User: A tyrosine sits on a helix next to an exposed strand edge in my target, an acyl-CoA thioesterase from Pseudomonadota. I have a minibinder designed for that site.

Target: MRNIHNVQVLWPDCDPAGILFNVNYYRWMDDAAFYLFEKAGLPWDELKEKYGAPGVPLVSSHANFRSPAKFRDKLTIESHVSEWGAGSFKVSHVFRIGERLAAEGWEKRIWCSADPDDPAKITPALIPDEVRKALGG

Starting binder: GKRFAAMPLYLRSMGGDSVFLIEEDLDENSMKLRNVAFQNEIKKVFGKSPYRIYLIEDEDNILVIIYSPKKKKALLYLFDKDGNFIKKKEVDLG

Co-folded model of the target and the binder:
Amino acid sequence: MRNIHNVQVLWPDCDPAGILFNVNYYRWMDDAAFYLFEKAGLPWDELKEKYGAPGVPLVSSHANFRSPAKFRDKLTIESHVSEWGAGSFKVSHVFRIGERLAAEGWEKRIWCSADPDDPAKITPALIPDEVRKALGG
Amino acid sequence: GKRFAAMPLYLRSMGGDSVFLIEEDLDENSMKLRNVAFQNEIKKVFGKSPYRIYLIEDEDNILVIIYSPKKKKALLYLFDKDGNFIKKKEVDLG
Repeated sequence: MRNIHNVQVLWPDCDPAGILFNVNYYRWMDDAAFYLFEKAGLPWDELKEKYGAPGVPLVSSHANFRSPAKFRDKLTIESHVSEWGAGSFKVSHVFRIGERLAAEGWEKRIWCSADPDDPAKITPALIPDEVRKALGG
Repeated sequence: GKRFAAMPLYLRSMGGDSVFLIEEDLDENSMKLRNVAFQNEIKKVFGKSPYRIYLIEDEDNILVIIYSPKKKKALLYLFDKDGNFIKKKEVDLG
């Protein structure tokens, strides 16, 4: 299962030369992961009620910047879950401008449960089978 | 070539700011992020009070400090030079 999310590079996203600041790829990977879950019928704001999961926090991510993006470019972001653990998963993203590869990266996220005695404590939990299946696992 | 920084990032997935350790590799033209503190931990310790983030490196370690002058509290996170988490500590300075 894959999702395609589109963004346009706007002036506030860029340095003074009109080149996209690379940190914006991380914001867009987070957005693209959200839309992947939406397409799977798993809106993040409903996970707590349906599964007891307050969310799917980002633990780490990595991006390689292959060619620059600039003001007014239209980025296509193709996303999918590329690796599955018992309580963790990796979302992979490919950023293109037309057929040109701009960047590629991944996010490592955990499926978690809230500790009722300590709301600051996030505990990894097993990914429900129906969640894994909905995301193509 | 690696350079390290620590900063808050606004992520929709977390409902607020979380602090990340950022590793730039200028030779590989890549960037890696590792979570330092999730938004809910920051909120538990600092509430809505503003905080500052410092990164200190020596030859062996990277130390990330999240500090609130109003709360007189700090969260300290120690990493090795490869960016692997070692330990954390909450310090009450009041």

How does it dock?

Expert: Its third strand pairs with the target's strand from Val59 to Phe65, beside your tyrosine, Tyr26. A binder loop reaches the target's Asp30, and a binder helix lies near the target's Ala120. All structures and binding changes here are computed by structure prediction, not measured. Each design is compared with the running best, initially your starting binder.

User: Is the Leu33Thr design a stronger binder?

Expert: No, it is predicted to be far weaker. The binder's Leu33, on the pairing strand, rests against the target's Tyr26 and makes backbone hydrogen bonds with Ser61. With threonine, no reliable docking emerges. A shorter, more polar side chain probably cannot cover the tyrosine ring as leucine does.

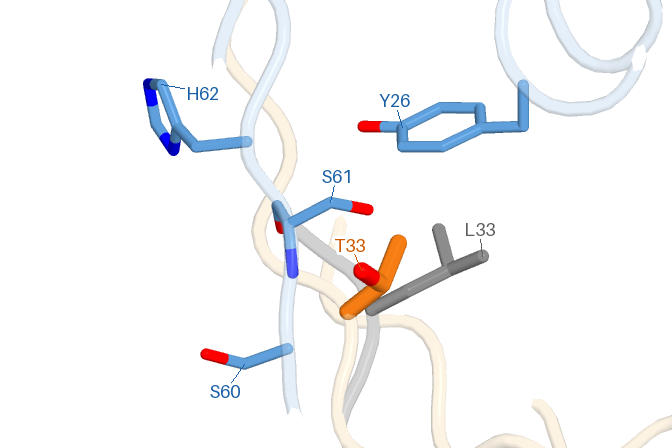
Leu33Thr overlaid on the earlier pose near the target's Tyr26 and Ser61, with the old side chain gray, the new one orange and target residues blue. Throughout, dashed lines are the polar contacts of just the one model drawn; the text goes by what most predictions agree on, which may be fewer bonds.

User: Would Ser13Glu outcompete the running best?

Expert: No, it is expected to lose. The binder's loop residue Ser13 hydrogen-bonds to the target's Asp30 and Arg109 and touches Trp44. Glutamate forms a salt bridge with Arg109, but gives up the bonds to Asp30 and puts a negative charge beside it. That trade seems unfavorable.

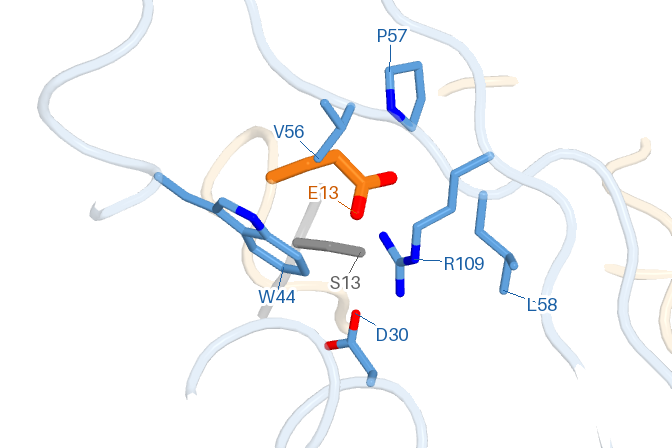
Ser13Glu with the target's Asp30, Trp44, Pro57 and Arg109.

User: My colleague thinks Asn35Lys binds more poorly than the running best. Is that true?

Expert: Yes, the prediction agrees. Binder position 35, on the pairing strand, keeps its backbone pairing and packing with the target's Val59, so the contacts don't explain the drop. A long, charged side chain may be a poor neighbor for valine.

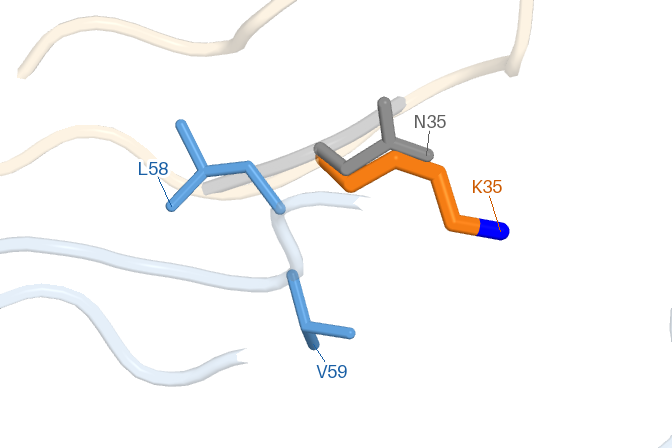
Asn35Lys with the target's Leu58 and Val59.

User: After Phe20Val, how well does this binder bind?

Expert: Much less well, the model suggests. Phe20 extends from the binder's second strand to the target's Leu58, and the valine design finds no dependable pose. Valine is also hydrophobic, so the missing ingredient is probably the ring's size and reach.

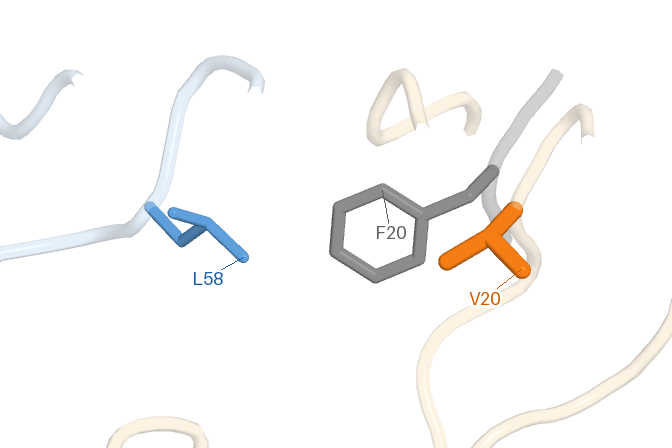
Phe20Val with the target's Leu58.

User: Should Arg12Tyr be avoided?

Expert: Yes, predicted binding drops sharply. The binder's loop residue Arg12 makes a backbone hydrogen bond to the target's Asp30, forms a salt bridge with Asp31 and touches Phe34. Tyrosine keeps the backbone bond and Phe34 and adds Trp44, but loses the salt bridge. Extra aromatic contact apparently cannot replace a positive charge beside these two acids.

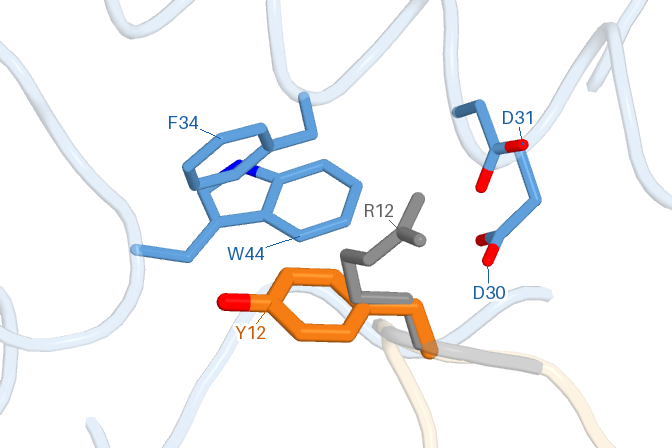
Arg12Tyr with the target's Asp30, Asp31, Phe34 and Trp44.

User: Is Leu33Lys predicted to be the better binder here?

Expert: No, it is predicted far worse. Leucine's packing on the target's Tyr26 and pairing with Ser61 give way to an uncertain pose. Lysine has length that threonine lacks, but its flexible, charged chain is probably a poor substitute for compact hydrophobic bulk.

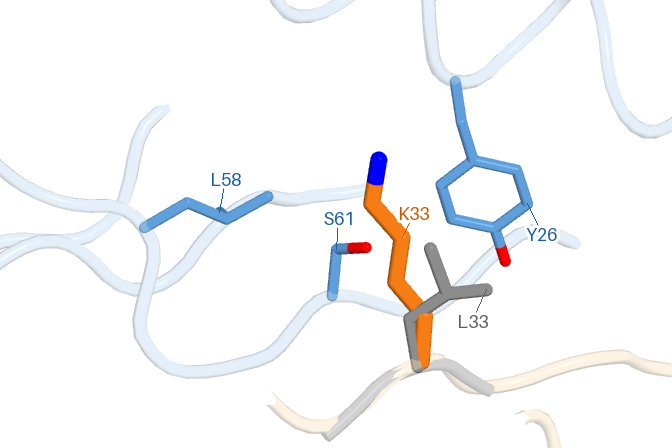
Leu33Lys overlaid on the earlier pose near the target's Tyr26, Leu58 and Ser61.

User: Does Leu33Arg make a stronger binder?

Expert: No, a weaker one in the prediction, though the drop is smaller than with lysine. Arginine keeps leucine's contacts with the target's Tyr26 and Ser61, adding a hydrogen bond to Ser61 and a salt bridge with Glu107. Meanwhile the binder's Leu11 and Ser13 lose their hold on the target's Asp30. Accommodating arginine may cost more in that loop than it gains locally.

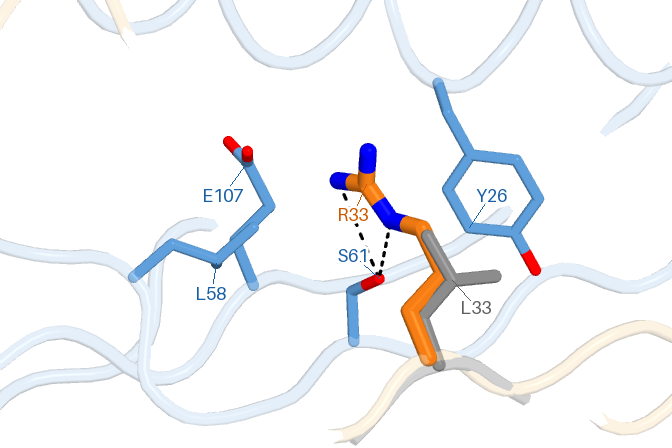
Leu33Arg with the target's Tyr26, Ser61 and Glu107.

User: Would Leu9Glu beat the running best for the target?

Expert: No, it is expected to lose by a wide margin. Leu9, on the binder's first strand, only grazes the target's Val23, yet glutamate leaves no convincing pose. So faint a contact hardly explains this. Perhaps a charge disturbs the hydrophobic surroundings or the binder's own sheet.

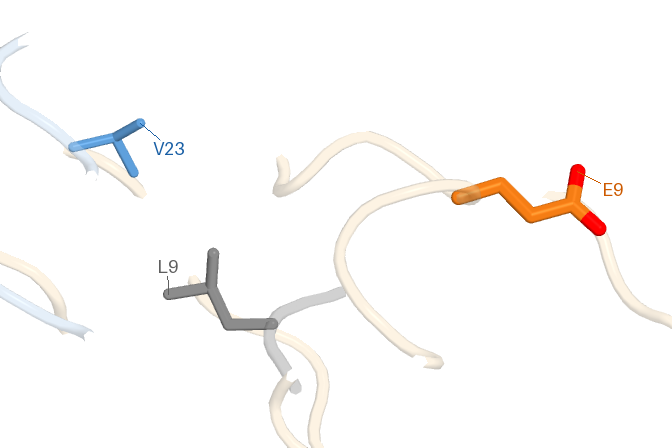
Leu9Glu overlaid on the earlier pose near the target's Val23.

User: Is my colleague right that Lys44Ala binds more poorly?

Expert: No, predicted binding is comparable. Lys44, on the binder's helix, forms a salt bridge with the target's Asp118 and leans on Ala120, whereas alanine just brushes Ala120. The bridge seems to contribute little, as is common for charge pairs exposed to water. With no gain, lysine stays.

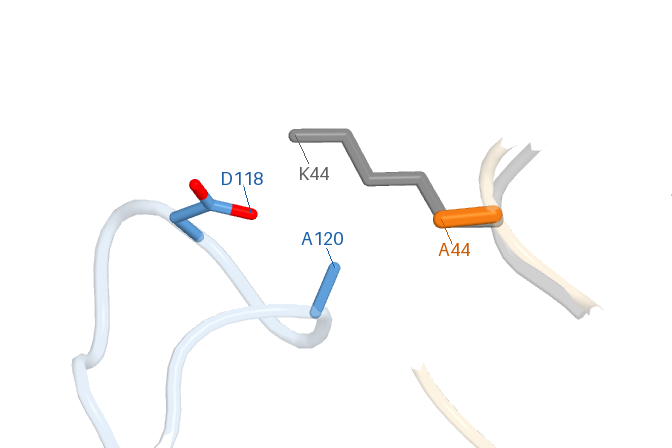
Lys44Ala with the target's Asp118 and Ala120.

User: How well does the binder do after Asn35Val?

Expert: Better than before, by prediction. Valine keeps asparagine's backbone pairing and packing with the target's Val59, while the binder's Asn40 loses a hydrogen bond to the backbone of the target's Ala120. No new contact explains the gain. Valine favors strand geometry and offers Val59 a compact hydrophobic partner, which could be why it helps where lysine does not. This design becomes the running best, and Val35 carries forward.

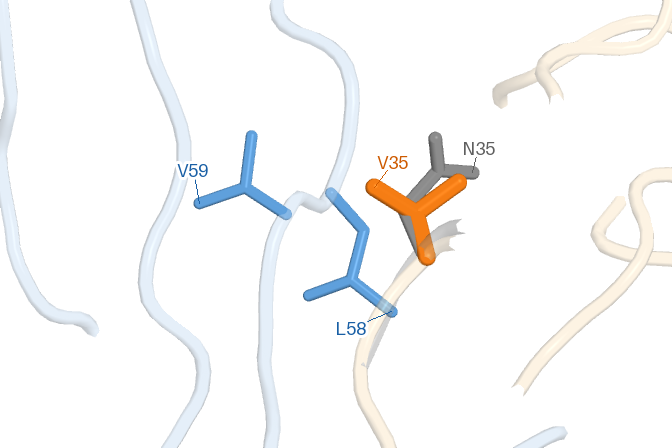
Asn35Val with the target's Leu58 and Val59.

User: Should I avoid Phe38Ile?

Expert: Yes, modelled binding falls. In the running best, the binder's loop residue Phe38 lies against the target's Pro57 and Ile122. Isoleucine holds neither steadily, and a contact gained between the binder's Met14 and the target's Leu58 does not compensate. The ring probably spans a gap that isoleucine cannot.

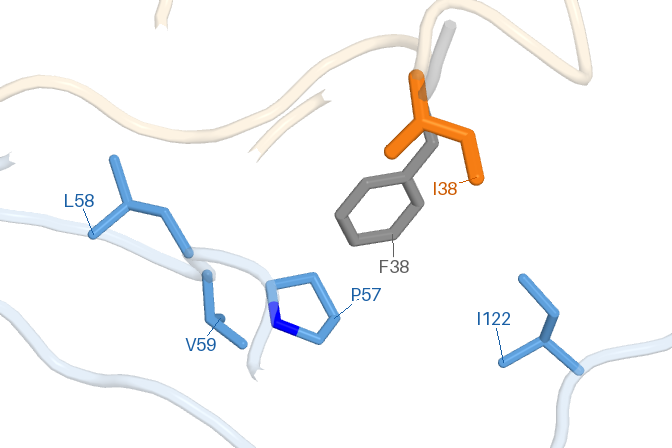
Phe38Ile with the target's Pro57 and Ile122.

User: Is Phe38Leu predicted to be the better binder?

Expert: No, far worse in the prediction. Leucine also loses the target's Pro57 and Ile122, and the binder's Met14 again picks up the target's Leu58. The contacts don't say why it falls further than isoleucine, but both results suggest that this spot needs a broad ring, and hydrophobicity alone is not enough.

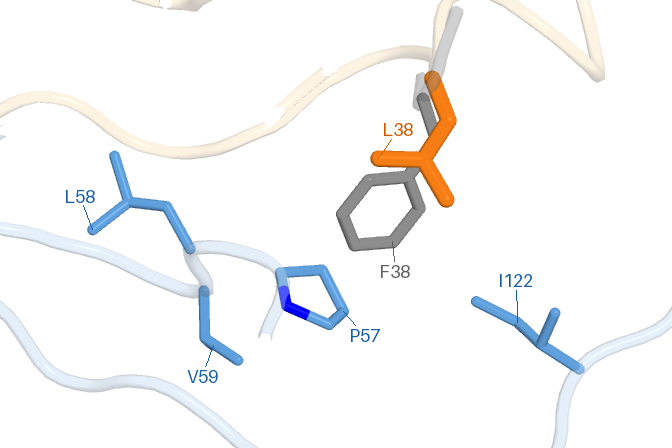
Phe38Leu with the target's Pro57 and Ile122.

User: Is the Arg12Pro design a stronger binder?

Expert: No, it is computed to be weaker. Arginine's backbone hydrogen bond to the target's Asp30 and salt bridge with Asp31 both disappear, leaving only glancing contact. Proline has no backbone amide hydrogen to donate and, like tyrosine, no positive charge, so it seems ill suited to this acidic patch.

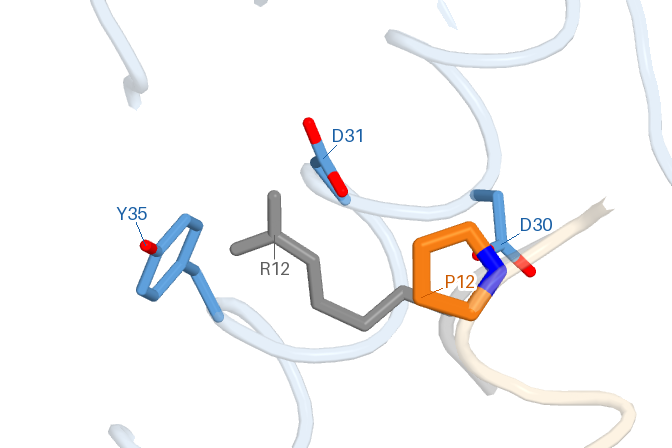
Arg12Pro with the target's Asp30, Asp31 and Tyr35.

User: Would Asn40Pro outcompete the running best?

Expert: No, the prediction has it losing. Both residues, on the binder's helix, touch the target's Ala120, but with proline the binder's distant Ser13 loses its hydrogen bond to the target's Arg109. Proline's rigid backbone may shift how the binder sits, though the local contacts show no cause.

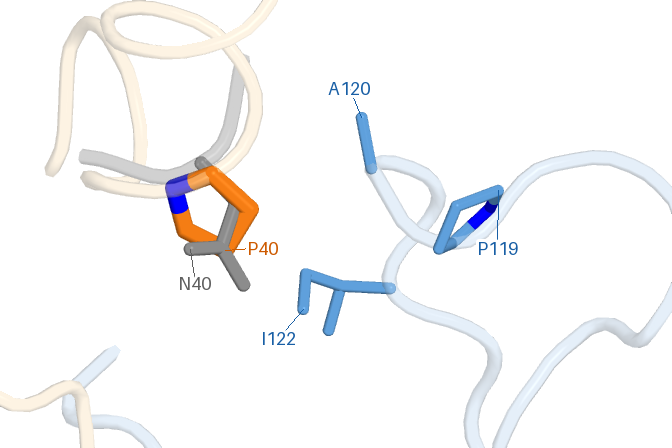
Asn40Pro with the target's Pro119, Ala120 and Ile122.

User: My colleague expects Glu28Leu to bind more poorly. Do you agree?

Expert: Yes, that is the predicted result. Glu28, in the loop before the binder's pairing strand, only skims the target's Asn64, and leucine makes no lasting contact. That change explains little. An exposed loop may simply suit a polar residue better than a hydrophobic one with nothing to rest on.

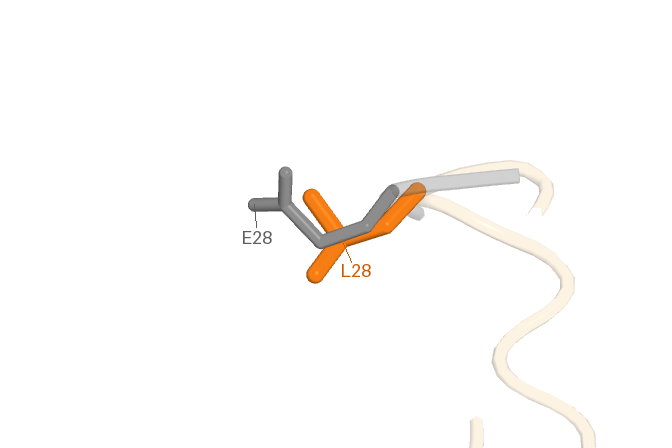
Glu28Leu, with no target residue near enough to be drawn.

User: After Leu33Met, how well does it bind?

Expert: Less well than before, according to the model. Methionine keeps both the packing on the target's Tyr26 and the backbone pairing with Ser61, so no lost contact accounts for it. Since threonine, lysine and arginine also fall short, leucine's particular branched shape probably fits best among these.

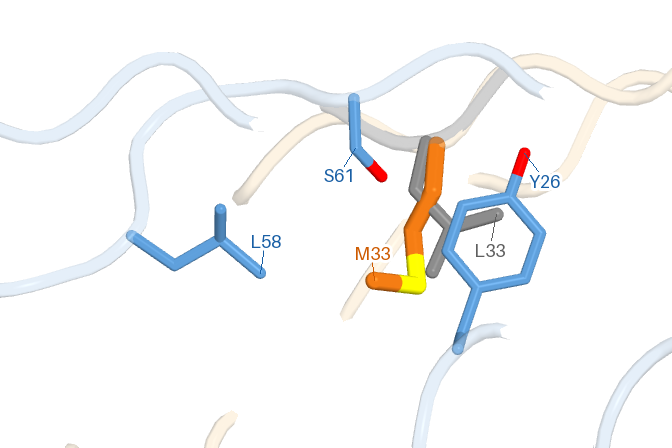
Leu33Met with the target's Tyr26, Leu58 and Ser61.

User: Is Asn29Ser one to avoid?

Expert: Yes, computed binding drops. The binder's Asn29 pairs backbone to backbone with the target's Phe65, and its side chain adds another hydrogen bond to that backbone. Serine keeps only the pairing, presumably being too short for the extra bond. The binder's Asn40 regains its bond to the target's Ala120, but that does not make up the difference.

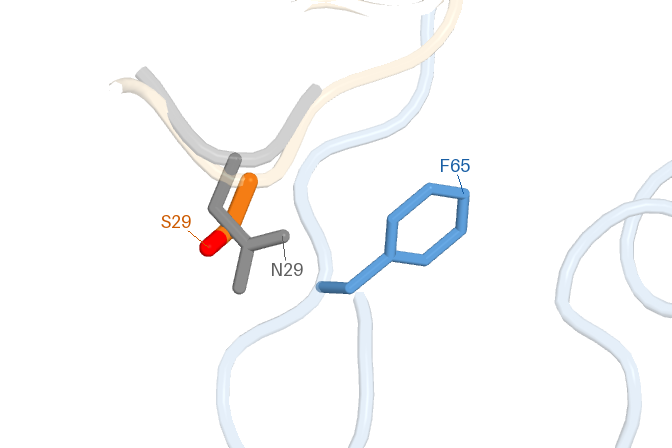
Asn29Ser with the target's Phe65.

User: Is Lys32Leu predicted to be the better binder here?

Expert: Yes, it is predicted better. Lys32, on the binder's pairing strand, packs against the target's His62. Leucine keeps that contact and also reaches Trp106. Side chains alternate along a strand, so this one points away from Leu33's side, and it likely benefits from covering two aromatic rings without bringing a charge. This design becomes the running best, carrying both Leu32 and Val35.

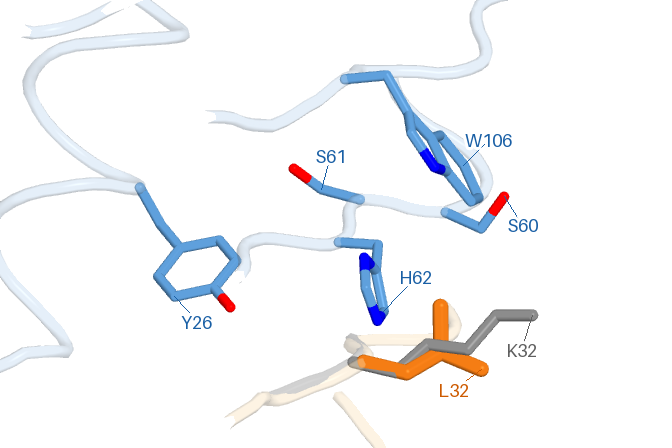
Lys32Leu with the target's His62 and Trp106.

User: Is Ser13Lys a stronger binder?

Expert: No, it is predicted to be much weaker. Serine hydrogen-bonds to the target's Asp30 through both backbone and side chain and touches Trp44, while the lysine design has no trustworthy pose. Long side chains of either charge do worse here, which suggests a snug spot suited to a small hydroxyl.

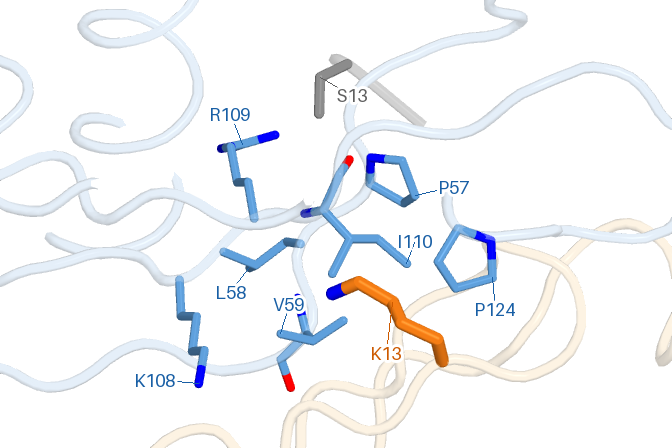
Ser13Lys overlaid on the earlier pose near the target's Pro57, Leu58 and Arg109.

User: Which design is best overall, and what does this target want?

Expert: The best combines Asn35Val and Lys32Leu. It has a confidently modelled interface and is predicted to bind far better than the starting binder.

Final binder: GKRFAAMPLYLRSMGGDSVFLIEEDLDENSMLLRVVAFQNEIKKVFGKSPYRIYLIEDEDNILVIIYSPKKKKALLYLFDKDGNFIKKKEVDLG

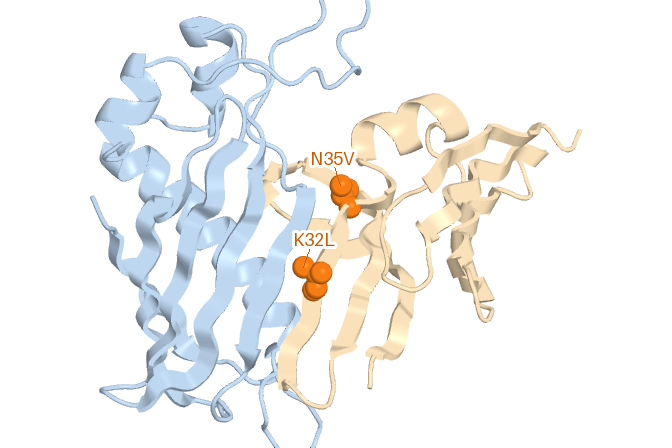
The final complex, with the target pale blue, the binder pale orange and the side chains at Lys32Leu and Asn35Val as orange spheres.

The predictions favor a binder strand paired along the target's Val59 to Phe65, with well-fitted hydrophobic side chains on both faces: Leu33 against Tyr26, Leu32 against His62 and Trp106, and Val35 against Val59. At the strand's start, the binder's Asn29 adds a side-chain bond to the target's backbone. Beyond the strand, they favor aromatic rings, with the binder's Phe20 on the target's Leu58 and its Phe38 on Pro57 and Ile122. By the target's Asp30 and Asp31, they favor a small hydroxyl at binder position 13 and arginine at 12, although the arginine's salt bridge is not retained in the final model.

On the binder, they argue against shrinking either ring, replacing Leu33, putting charges at 9, 13 or 35, proline at 12 or 40, and leucine at 28. An added salt bridge does not guarantee a predicted gain, and the one from the binder's Lys44 appears dispensable.